The starting design was a nanobody (VHH) modelled against succinate dehydrogenase from Rhodobacterales, or possibly one domain of it. Nothing here was measured: every structure and every effect is a prediction.

Target sequence: MLRALAIGLTAVSLSGCVTDGIVQDTSREAAKRVVTPIVVDKFPGGNTEAYSNCIIDNATTDEIFSLAKAAVTGVDQSTVNTVVTISTRGDTLKCFLKAELGSVTG

Starting nanobody: QVQLVESGGGLVQAGGSLTLSCVASGRAFHFLPIGWFRQAPGKEREFVAAIHRLLGKTNYADSVKGRFTISRDDAKNTVYLQMNSLKPEETAVYYCAAFATGDDDYDEDIVDYWGQGTQVTVSS

Folding the sequences together gives this model.
């Protein structure tokens, strides 16, 4: 008896592409949860949401995964150093500056 | 909105000392490197010194190393330039500057904010 179980299910082809996309999106969300408290500490009184977004947007893929891992393993000095490294990039600083200048009315 | 206000300029004799202050208003003080440029009469503005709060890093032009010291007081939102052993050729308008760079490439073209400048005159 032949069964139509050889459909192979689209799950096989979907799991590769969808899993990679989901892992990356989940990693950014986890990385942002790690970054946000560090931004509060390093930039008291600053625009925390915008600065956190700037940091996430200017992090490398490896940095995103490192920060996301800290959501599970705990924040340490290496985590803080990673956030400082990203925060001191020229593109991140320009992103912060744009956040401070975002209102046309001033 | 960022304002930079310099003070401490004046007349000093060669070999003397002077401290410049730059008070920064606005939230950019939290993250931008802040530094000093100077412009002698008939010359282009040139880099003097910069300090980066998060890195704890200072940079100096070769011509001022060992004589000038940049520092900051975060409680006062102020950056200081201590200038020792001043030479007559250091007569210039000194500008406070804030700029978005992660590197030691301090060109005036990358400056996002300028102060109005303070005159330093070093007499022979």
């Amino acid at each position: 008896m032949l069964r139509a179980l050889a459909i192979g299910l689209t799950a096989v082809s979907l799991s590769g592409c969808v899993t990679d996309g989901i892992v990356q999106d989940t990693s950014r969300e986890a990385a942002k949860r790690v970054v946000t408290p560090i931004v509060v500490d390093k930039f008291p009184g600053g625009n925390t949401e915008a600065y956190s977004n700037c940091i996430i947007d200017n992090a490398t893929t490896d940095e995103i995964f490192s920060l996301a891992k800290a959501a599970v393993t705990g924040v340490d000095q290496s985590t803080v150093n990673t956030v400082v490294t990203i925060s001191t990039r020229g593109d991140t600083l320009k992103c912060f500056l744009k956040a401070e200048l975002g209102s046309v009315t001033g | 909105q960022v304002q930079l206000v310099e003070s401490g300029g004046g007349l000093v004799q060669a070999g003397g000392s002077l401290t410049l202050s730059c008070v920064a208003s606005g939230r950019a003080f939290h993250f931008l490197p802040i530094g000093w440029f100077r412009q002698a009469p008939g010359k282009e503005r040139e880099f003097v010194a910069a300090i980066h709060r998060l890195l704890g890093k200072t940079n100096y032009a070769d011509s001022v190393k060992g004589r000038f010291t940049i520092s900051r007081d975060d409680a006062k939102n102020t950056v200081y330039l201590q200038m020792n052993s001043l030479k007559p050729e250091e007569t210039a308008v000194y500008y406070c500057a804030a700029f978005a760079t992660g590197d030691d490439d301090y060109d005036e073209d990358i400056v996002d904010y300028w102060g109005q400048g303070t005159q330093v005159t070093v007499s022979s």

Residues are numbered sequentially along each chain, not by an antibody scheme. The nanobody sat against a mostly helical surface. In its CDR1 loop, Phe31 lay among the target's Phe43, Tyr51, Leu93, Phe96, Leu97 and Glu100, Arg27 formed a salt bridge with that glutamate, and Pro33 touched Leu93. In CDR2, Arg53 hydrogen-bonded to the backbone of target Lys42, while Leu54 and Leu55 rested on target Thr88, with Leu54 also reaching Phe43. In CDR3, Ala100 met the target's Leu93 and Lys94, and Tyr113 its Leu97.

Each step made replacements in the reference, the best nanobody so far, which changed only when a variant outranked it.

The first step changed arginine 27 to lysine and tyrosine 113 to tryptophan, a variant predicted to lower affinity. Lys27 hydrogen-bonded to the backbone of target Gly45 and still touched Glu100, but the salt bridge was gone. Trp113 met target Leu97 much as tyrosine had, while binder Pro33 and Ala100 left Leu93. Keeping the positive charge had not kept the interaction.

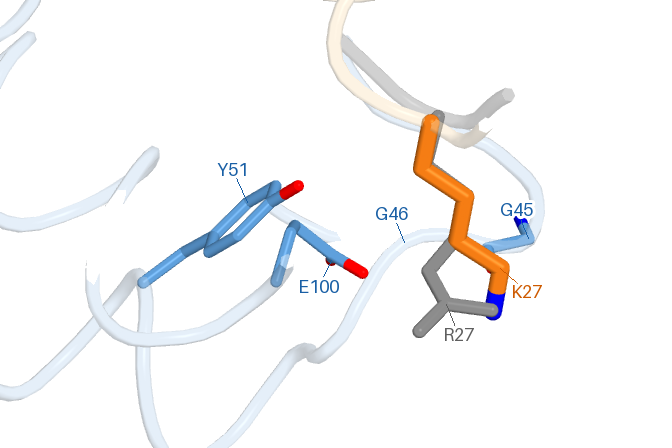
Arginine 27 to lysine (old side chain gray, new one orange), with target Gly45, Gly46, Tyr51 and Glu100 in blue. Throughout, dashed lines are the polar contacts of just the one model drawn; the description keeps to bonds found in a majority of the models.

When proline 33 to leucine and threonine 101 to serine were modelled, the complex was strongly destabilized. No reliable binding arrangement emerged. Pro33, at the end of CDR1, had rested on target Leu93, whereas Thr101 in CDR3 only grazed the surface. Proline restricts the backbone, so its loss may have loosened the loop.

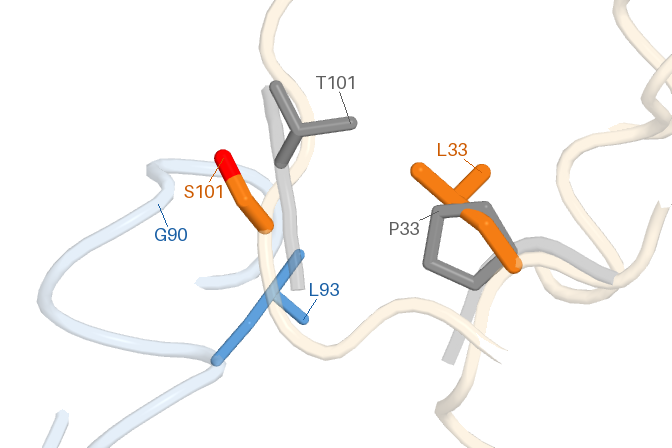
Proline 33 to leucine and threonine 101 to serine, overlaid on the reference pose, with target Gly90 and Leu93.

The verdict on arginine 27 to tyrosine with phenylalanine 31 to isoleucine was improved predicted binding. Tyr27 gave up the salt bridge but hydrogen-bonded to the backbone of target Phe43 and Pro44, and lay against Phe43, Gly45, Gly46, Tyr51 and Glu100. A ring tipped with a hydroxyl plausibly suits such an exposed loop. The smaller Ile31 kept only target Tyr51 and Phe96, binder Leu32 gained Leu97, and binder Pro33 and Ala100 left Leu93. This pair became the reference.

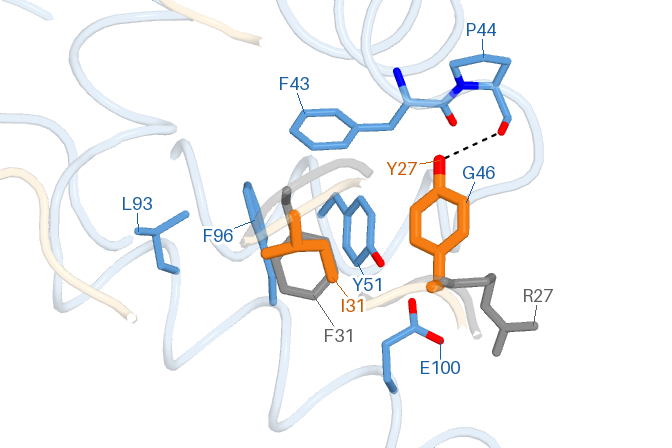
Arginine 27 to tyrosine and phenylalanine 31 to isoleucine, with target Phe43, Pro44, Gly46, Tyr51, Leu93, Phe96 and Glu100.

Against that reference, arginine 53 to threonine with leucine 55 to proline was expected to lose on binding by a wide margin. Short Thr53 no longer bonded to the backbone of target Lys42, and Pro55 touched Val84 instead of Thr88. Binder Tyr27 also lost both backbone hydrogen bonds. Fresh packing by binder Ile31, Pro33 and Leu54 apparently could not compensate.

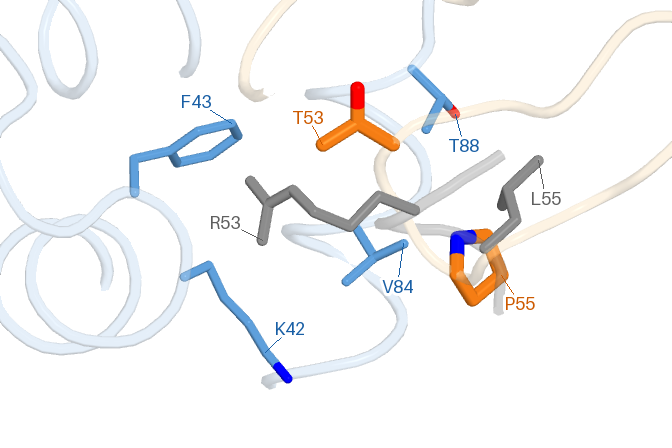
Arginine 53 to threonine and leucine 55 to proline, with target Lys42, Phe43, Val84 and Thr88.

The variant with isoleucine 31 to valine and threonine 101 to serine was predicted to lower affinity. Val31 still touched target Tyr51 and Phe96, and Ser101 remained peripheral, so the contacts offered no explanation. Valine, one carbon shorter, may have filled the space less snugly.

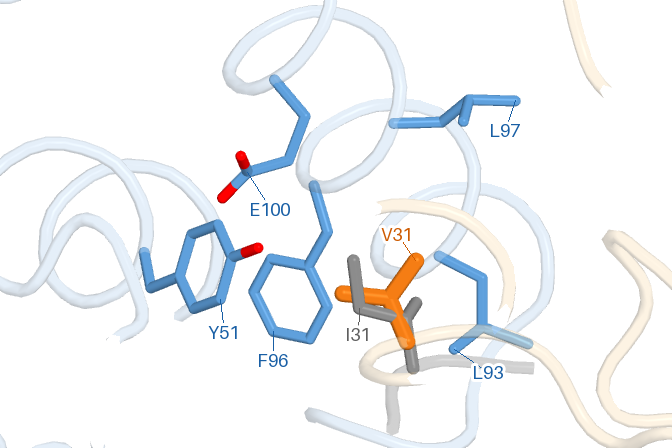
Isoleucine 31 to valine, with target Tyr51, Leu93, Phe96, Leu97 and Glu100.

Modelling tyrosine 27 to aspartate with leucine 55 to phenylalanine greatly destabilized the complex. The nanobody found no dependable position. Aspartate would remove the ring and bring a negative charge near target Glu100, while phenylalanine might crowd Thr88. Either could have been responsible.

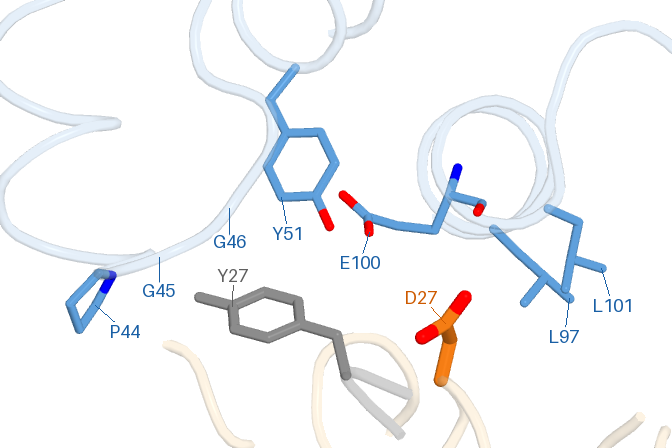
Tyrosine 27 to aspartate, with target Pro44, Gly45, Gly46, Tyr51 and Glu100.

For histidine 30 to tyrosine, leucine 54 to phenylalanine and threonine 101 to arginine, the bottom line was far poorer predicted binding. Again the placement was uncertain. His30 and Thr101 had been marginal contacts, but Leu54 had fitted against target Phe43 and Thr88. Every replacement added bulk, perhaps more than the interface could hold.

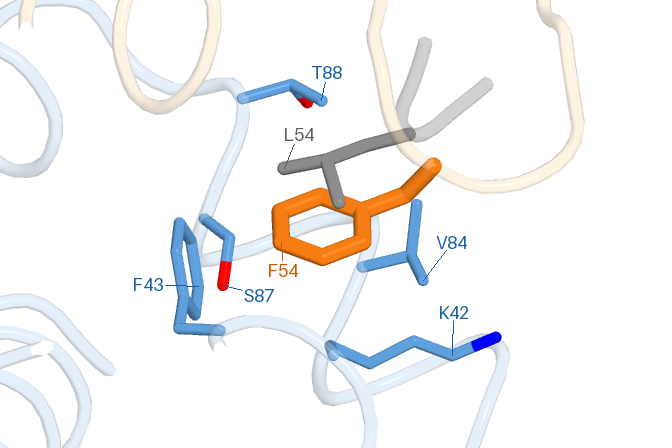
Leucine 54 to phenylalanine, with target Lys42, Phe43, Val84, Ser87 and Thr88.

Tyrosine 27 to histidine with leucine 54 to isoleucine was predicted to bind less well than the reference. His27 hydrogen-bonded to target Glu100 but lost tyrosine's hold on the loop from Phe43 to Gly46 and on Tyr51. Ile54 kept leucine's partners and binder Ile31 gained target Leu97, leaving the smaller ring as the more visible suspect.

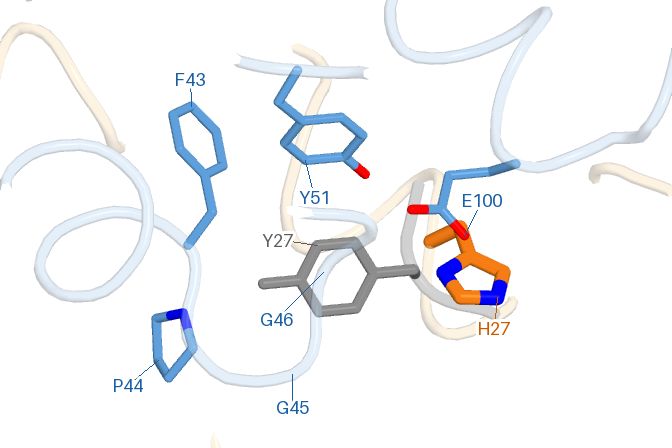
Tyrosine 27 to histidine, with target Phe43, Pro44, Gly45, Gly46, Tyr51 and Glu100.

Histidine 52 to glutamine with threonine 101 to serine was predicted to enhance affinity. In CDR2, His52 had made no lasting contact, whereas the flexible, polar Gln52 reached target Thr88. Ser101 stayed at the margin, and binder Pro33 and Ala100 regained Leu93. Serine had also appeared in losing variants, so its own contribution was unclear. Both replacements were carried forward.

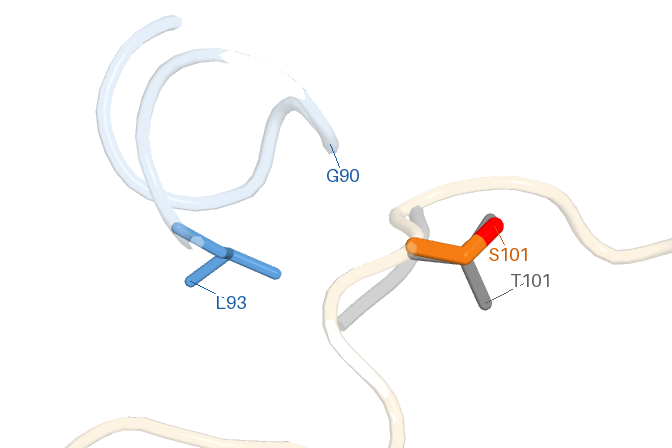
Threonine 101 to serine, with target Gly90 and Leu93.

When histidine 30 to leucine and aspartate 107 to serine were modelled, the complex was stabilized. Leu30 settled against target Phe43, which histidine had only brushed, a natural pairing of nonpolar side chains. Position 107 in CDR3 had no steady partner before or after, and binder Tyr27 let go of target Gly45 and Gly46. This became the reference.

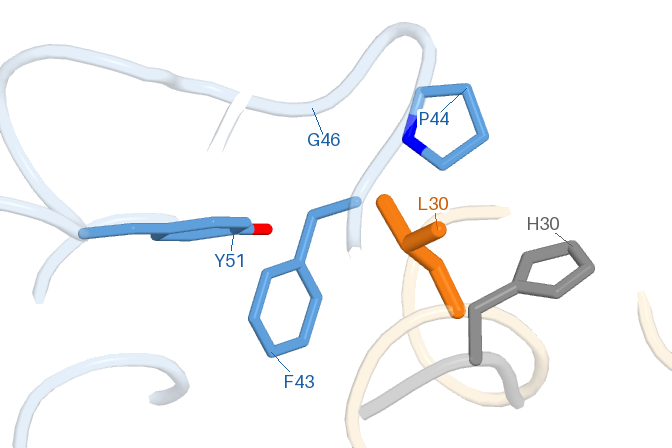
Histidine 30 to leucine, with target Phe43, Pro44, Gly46 and Tyr51.

The result for alanine 28 to threonine, glutamate 108 to alanine and tyrosine 113 to methionine was better predicted binding. The contacts did not explain it: positions 28 and 108 stayed clear of the target, and Met113 only skimmed target Leu97, on which tyrosine had rested. All three joined the reference.

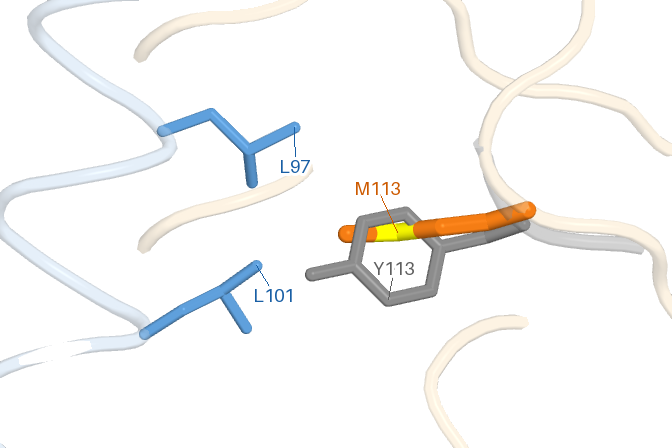
Tyrosine 113 to methionine, with target Leu97 and Leu101.

Proline 33 to isoleucine, leucine 55 to phenylalanine and alanine 100 to tryptophan together fell far behind the reference in predicted binding. No trustworthy complex formed. Binder Pro33 and Ala100 had sat against target Leu93, with Ala100 also on Lys94, and Leu55 against Val84 and Thr88. Larger side chains may have pushed the nanobody off these helices.

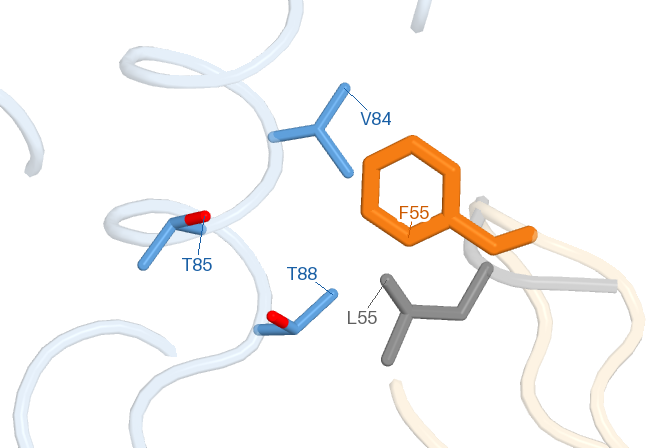
Leucine 55 to phenylalanine, overlaid on the reference pose, with target Val84, Thr85 and Thr88.

The variant with glutamine 52 to phenylalanine and serine 101 to lysine was expected to lower affinity. Phe52 kept target Thr88 and added Leu93, while Lys101 remained at the edge. However, binder Leu54 lost target Lys42 and binder Asp112 lost Leu97, contacts the reference had by then acquired. The local gain may have cost fit elsewhere.

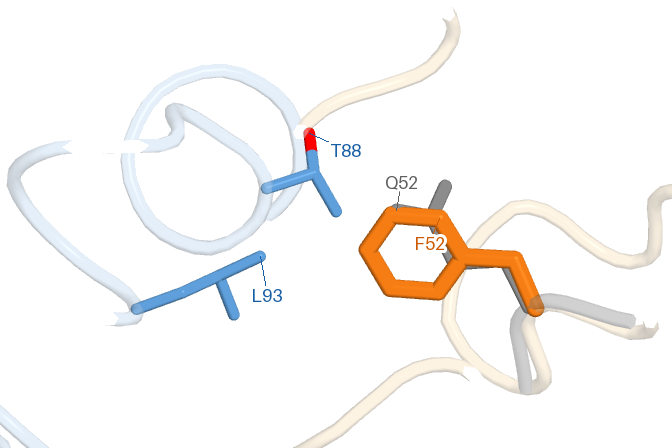
Glutamine 52 to phenylalanine, with target Thr88 and Leu93.

With tyrosine 27 to arginine, leucine 30 to histidine and alanine 100 to leucine, the modelled complex was markedly destabilized. Tyr27 by now touched only target Glu100, and Arg27 did likewise without recovering its salt bridge. His30 withdrew to the edge of target Phe43. Binder Leu100 and Pro33 lost target Leu93, and Asp112 lost Leu97. Binder Leu32 reached Leu93 and Gly102 formed a backbone hydrogen bond with target Thr88, but these gains seemingly fell short.

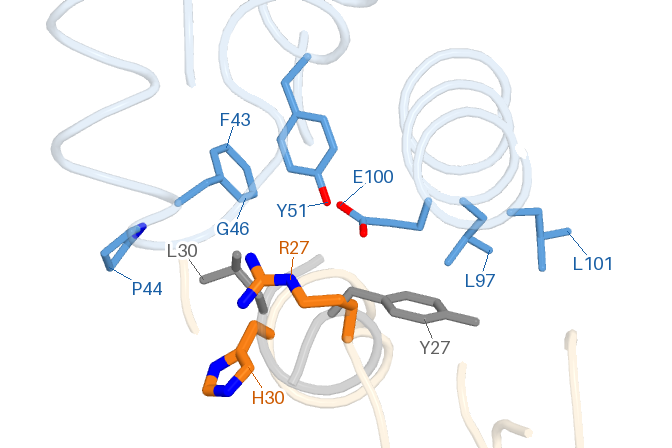
Tyrosine 27 to arginine and leucine 30 to histidine, with target Phe43, Pro44, Tyr51, Leu97 and Glu100.

The bottom line on leucine 54 to lysine with leucine 55 to glycine was much poorer predicted binding. The model could not place the nanobody with confidence. The leucines had covered target Lys42, Phe43, Val84 and Thr88. Lysine would put a positive charge beside Lys42, and glycine would leave no side chain to cover the helix.

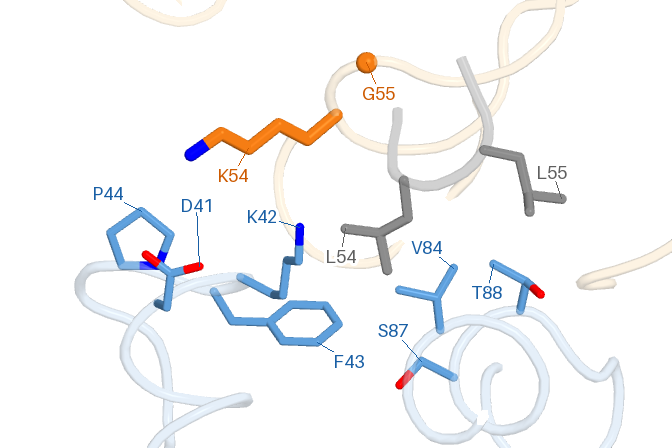
Leucine 54 to lysine and leucine 55 to glycine, overlaid on the reference pose, with target Lys42, Phe43, Val84 and Thr88.

Against the reference, tyrosine 27 to histidine with glycine 102 to arginine was expected to lose on binding. His27 added hydrogen bonds to target Glu100 and the Gly45 backbone, and Arg102 in CDR3 leaned on Thr88, which glycine had scarcely reached. These gains did not account for the result, a reminder that extra contacts need not make a better design.

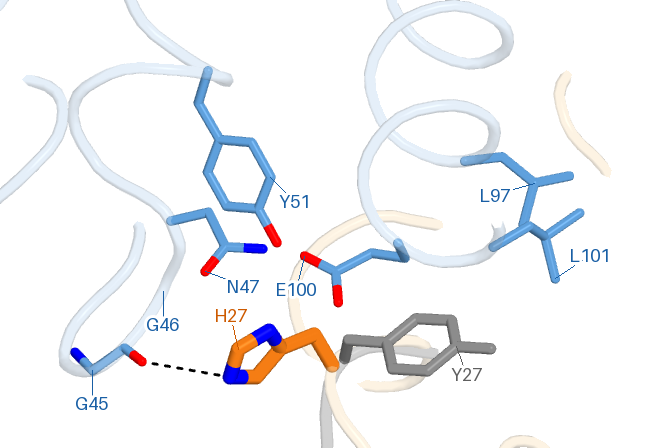
Tyrosine 27 to histidine, with target Gly45, Gly46, Asn47, Tyr51 and Glu100.

Leucine 54 to glutamine with glycine 102 to tyrosine was predicted to lower affinity sharply. No convincing arrangement remained. Glutamine would set a polar amide against target Phe43 in place of a nonpolar tip, and tyrosine would add a large ring near Thr88, Gly90 and Leu93. Their effects could not be separated.

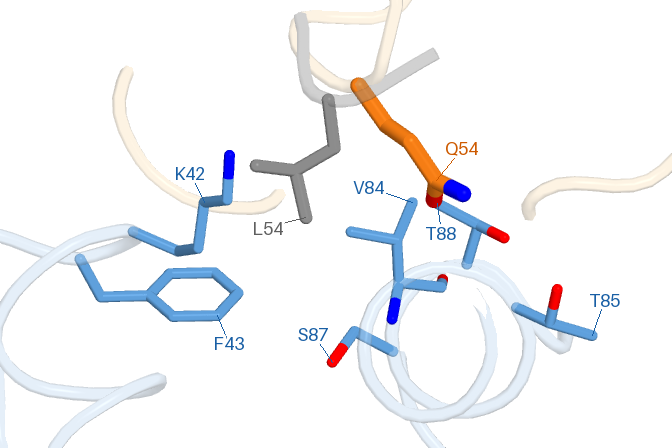
Leucine 54 to glutamine, overlaid on the reference pose, with target Lys42, Phe43, Val84 and Thr88.

When leucine 30 to histidine and isoleucine 31 to phenylalanine were modelled, the complex was strongly destabilized. Phe31 kept isoleucine's partners, now target Phe43, Tyr51 and Phe96, and added Leu97, but His30 hardly reached Phe43. Both returns to histidine accompanied large setbacks, which suggested, without isolating it, that Leu30 mattered.

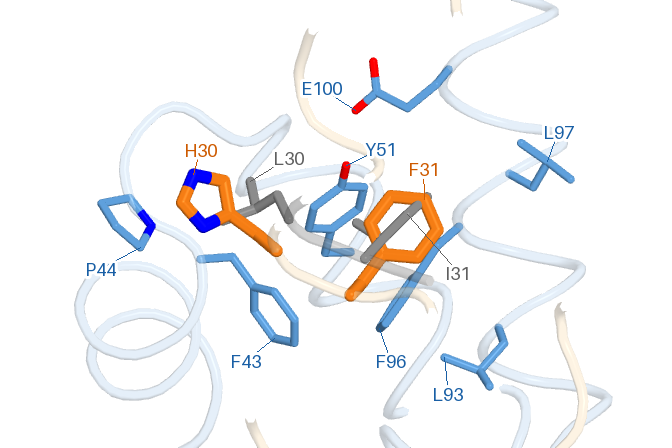
Leucine 30 to histidine and isoleucine 31 to phenylalanine, with target Phe43, Tyr51, Leu93, Phe96 and Leu97.

The best design overall carried Tyr27, Thr28, Leu30, Ile31, Gln52, Ser101, Ser107, Ala108 and Met113. It was predicted to bind far better than the starting nanobody, with a confidently modelled interface.

Final nanobody: QVQLVESGGGLVQAGGSLTLSCVASGYTFLILPIGWFRQAPGKEREFVAAIQRLLGKTNYADSVKGRFTISRDDAKNTVYLQMNSLKPEETAVYYCAAFASGDDDYSADIVDMWGQGTQVTVSS

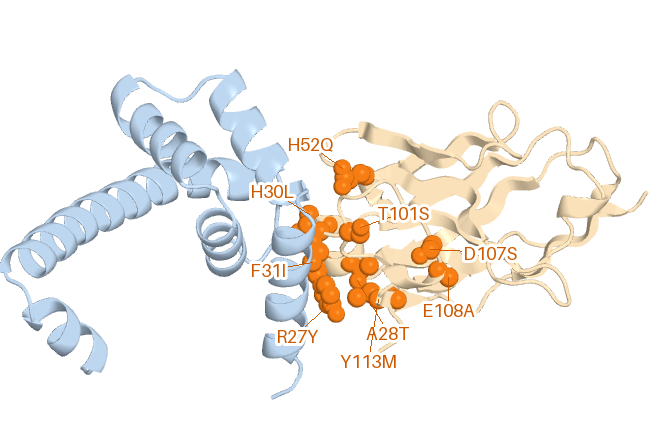
The final complex, with the target pale blue, the binder pale orange and side chains that differ from the start as orange spheres.

Because replacements always came in groups, the preferences that follow are inferences. The predictions favored medium-sized nonpolar side chains on the target's aromatic patch: binder Leu30 on Phe43, and Ile31 among Phe43, Tyr51 and Phe96. Beside them, they favored tyrosine at binder position 27, by target Glu100, over charged residues or histidine.

In CDR2, they favored Leu54 and Leu55 across the target's Lys42, Phe43, Val84 and Thr88, flanked by Gln52 on Thr88 and the long Arg53 bonding to the Lys42 backbone. Target Leu93 and Lys94 were best met by the binder's compact Pro33 and Ala100, while binder Leu32 and Asp112 covered Leu97.

The predictions argued against disturbing either CDR2 leucine, replacing Pro33 or enlarging binder positions 100 to 102. A close fit of modest side chains generally fared better than added bulk or charge.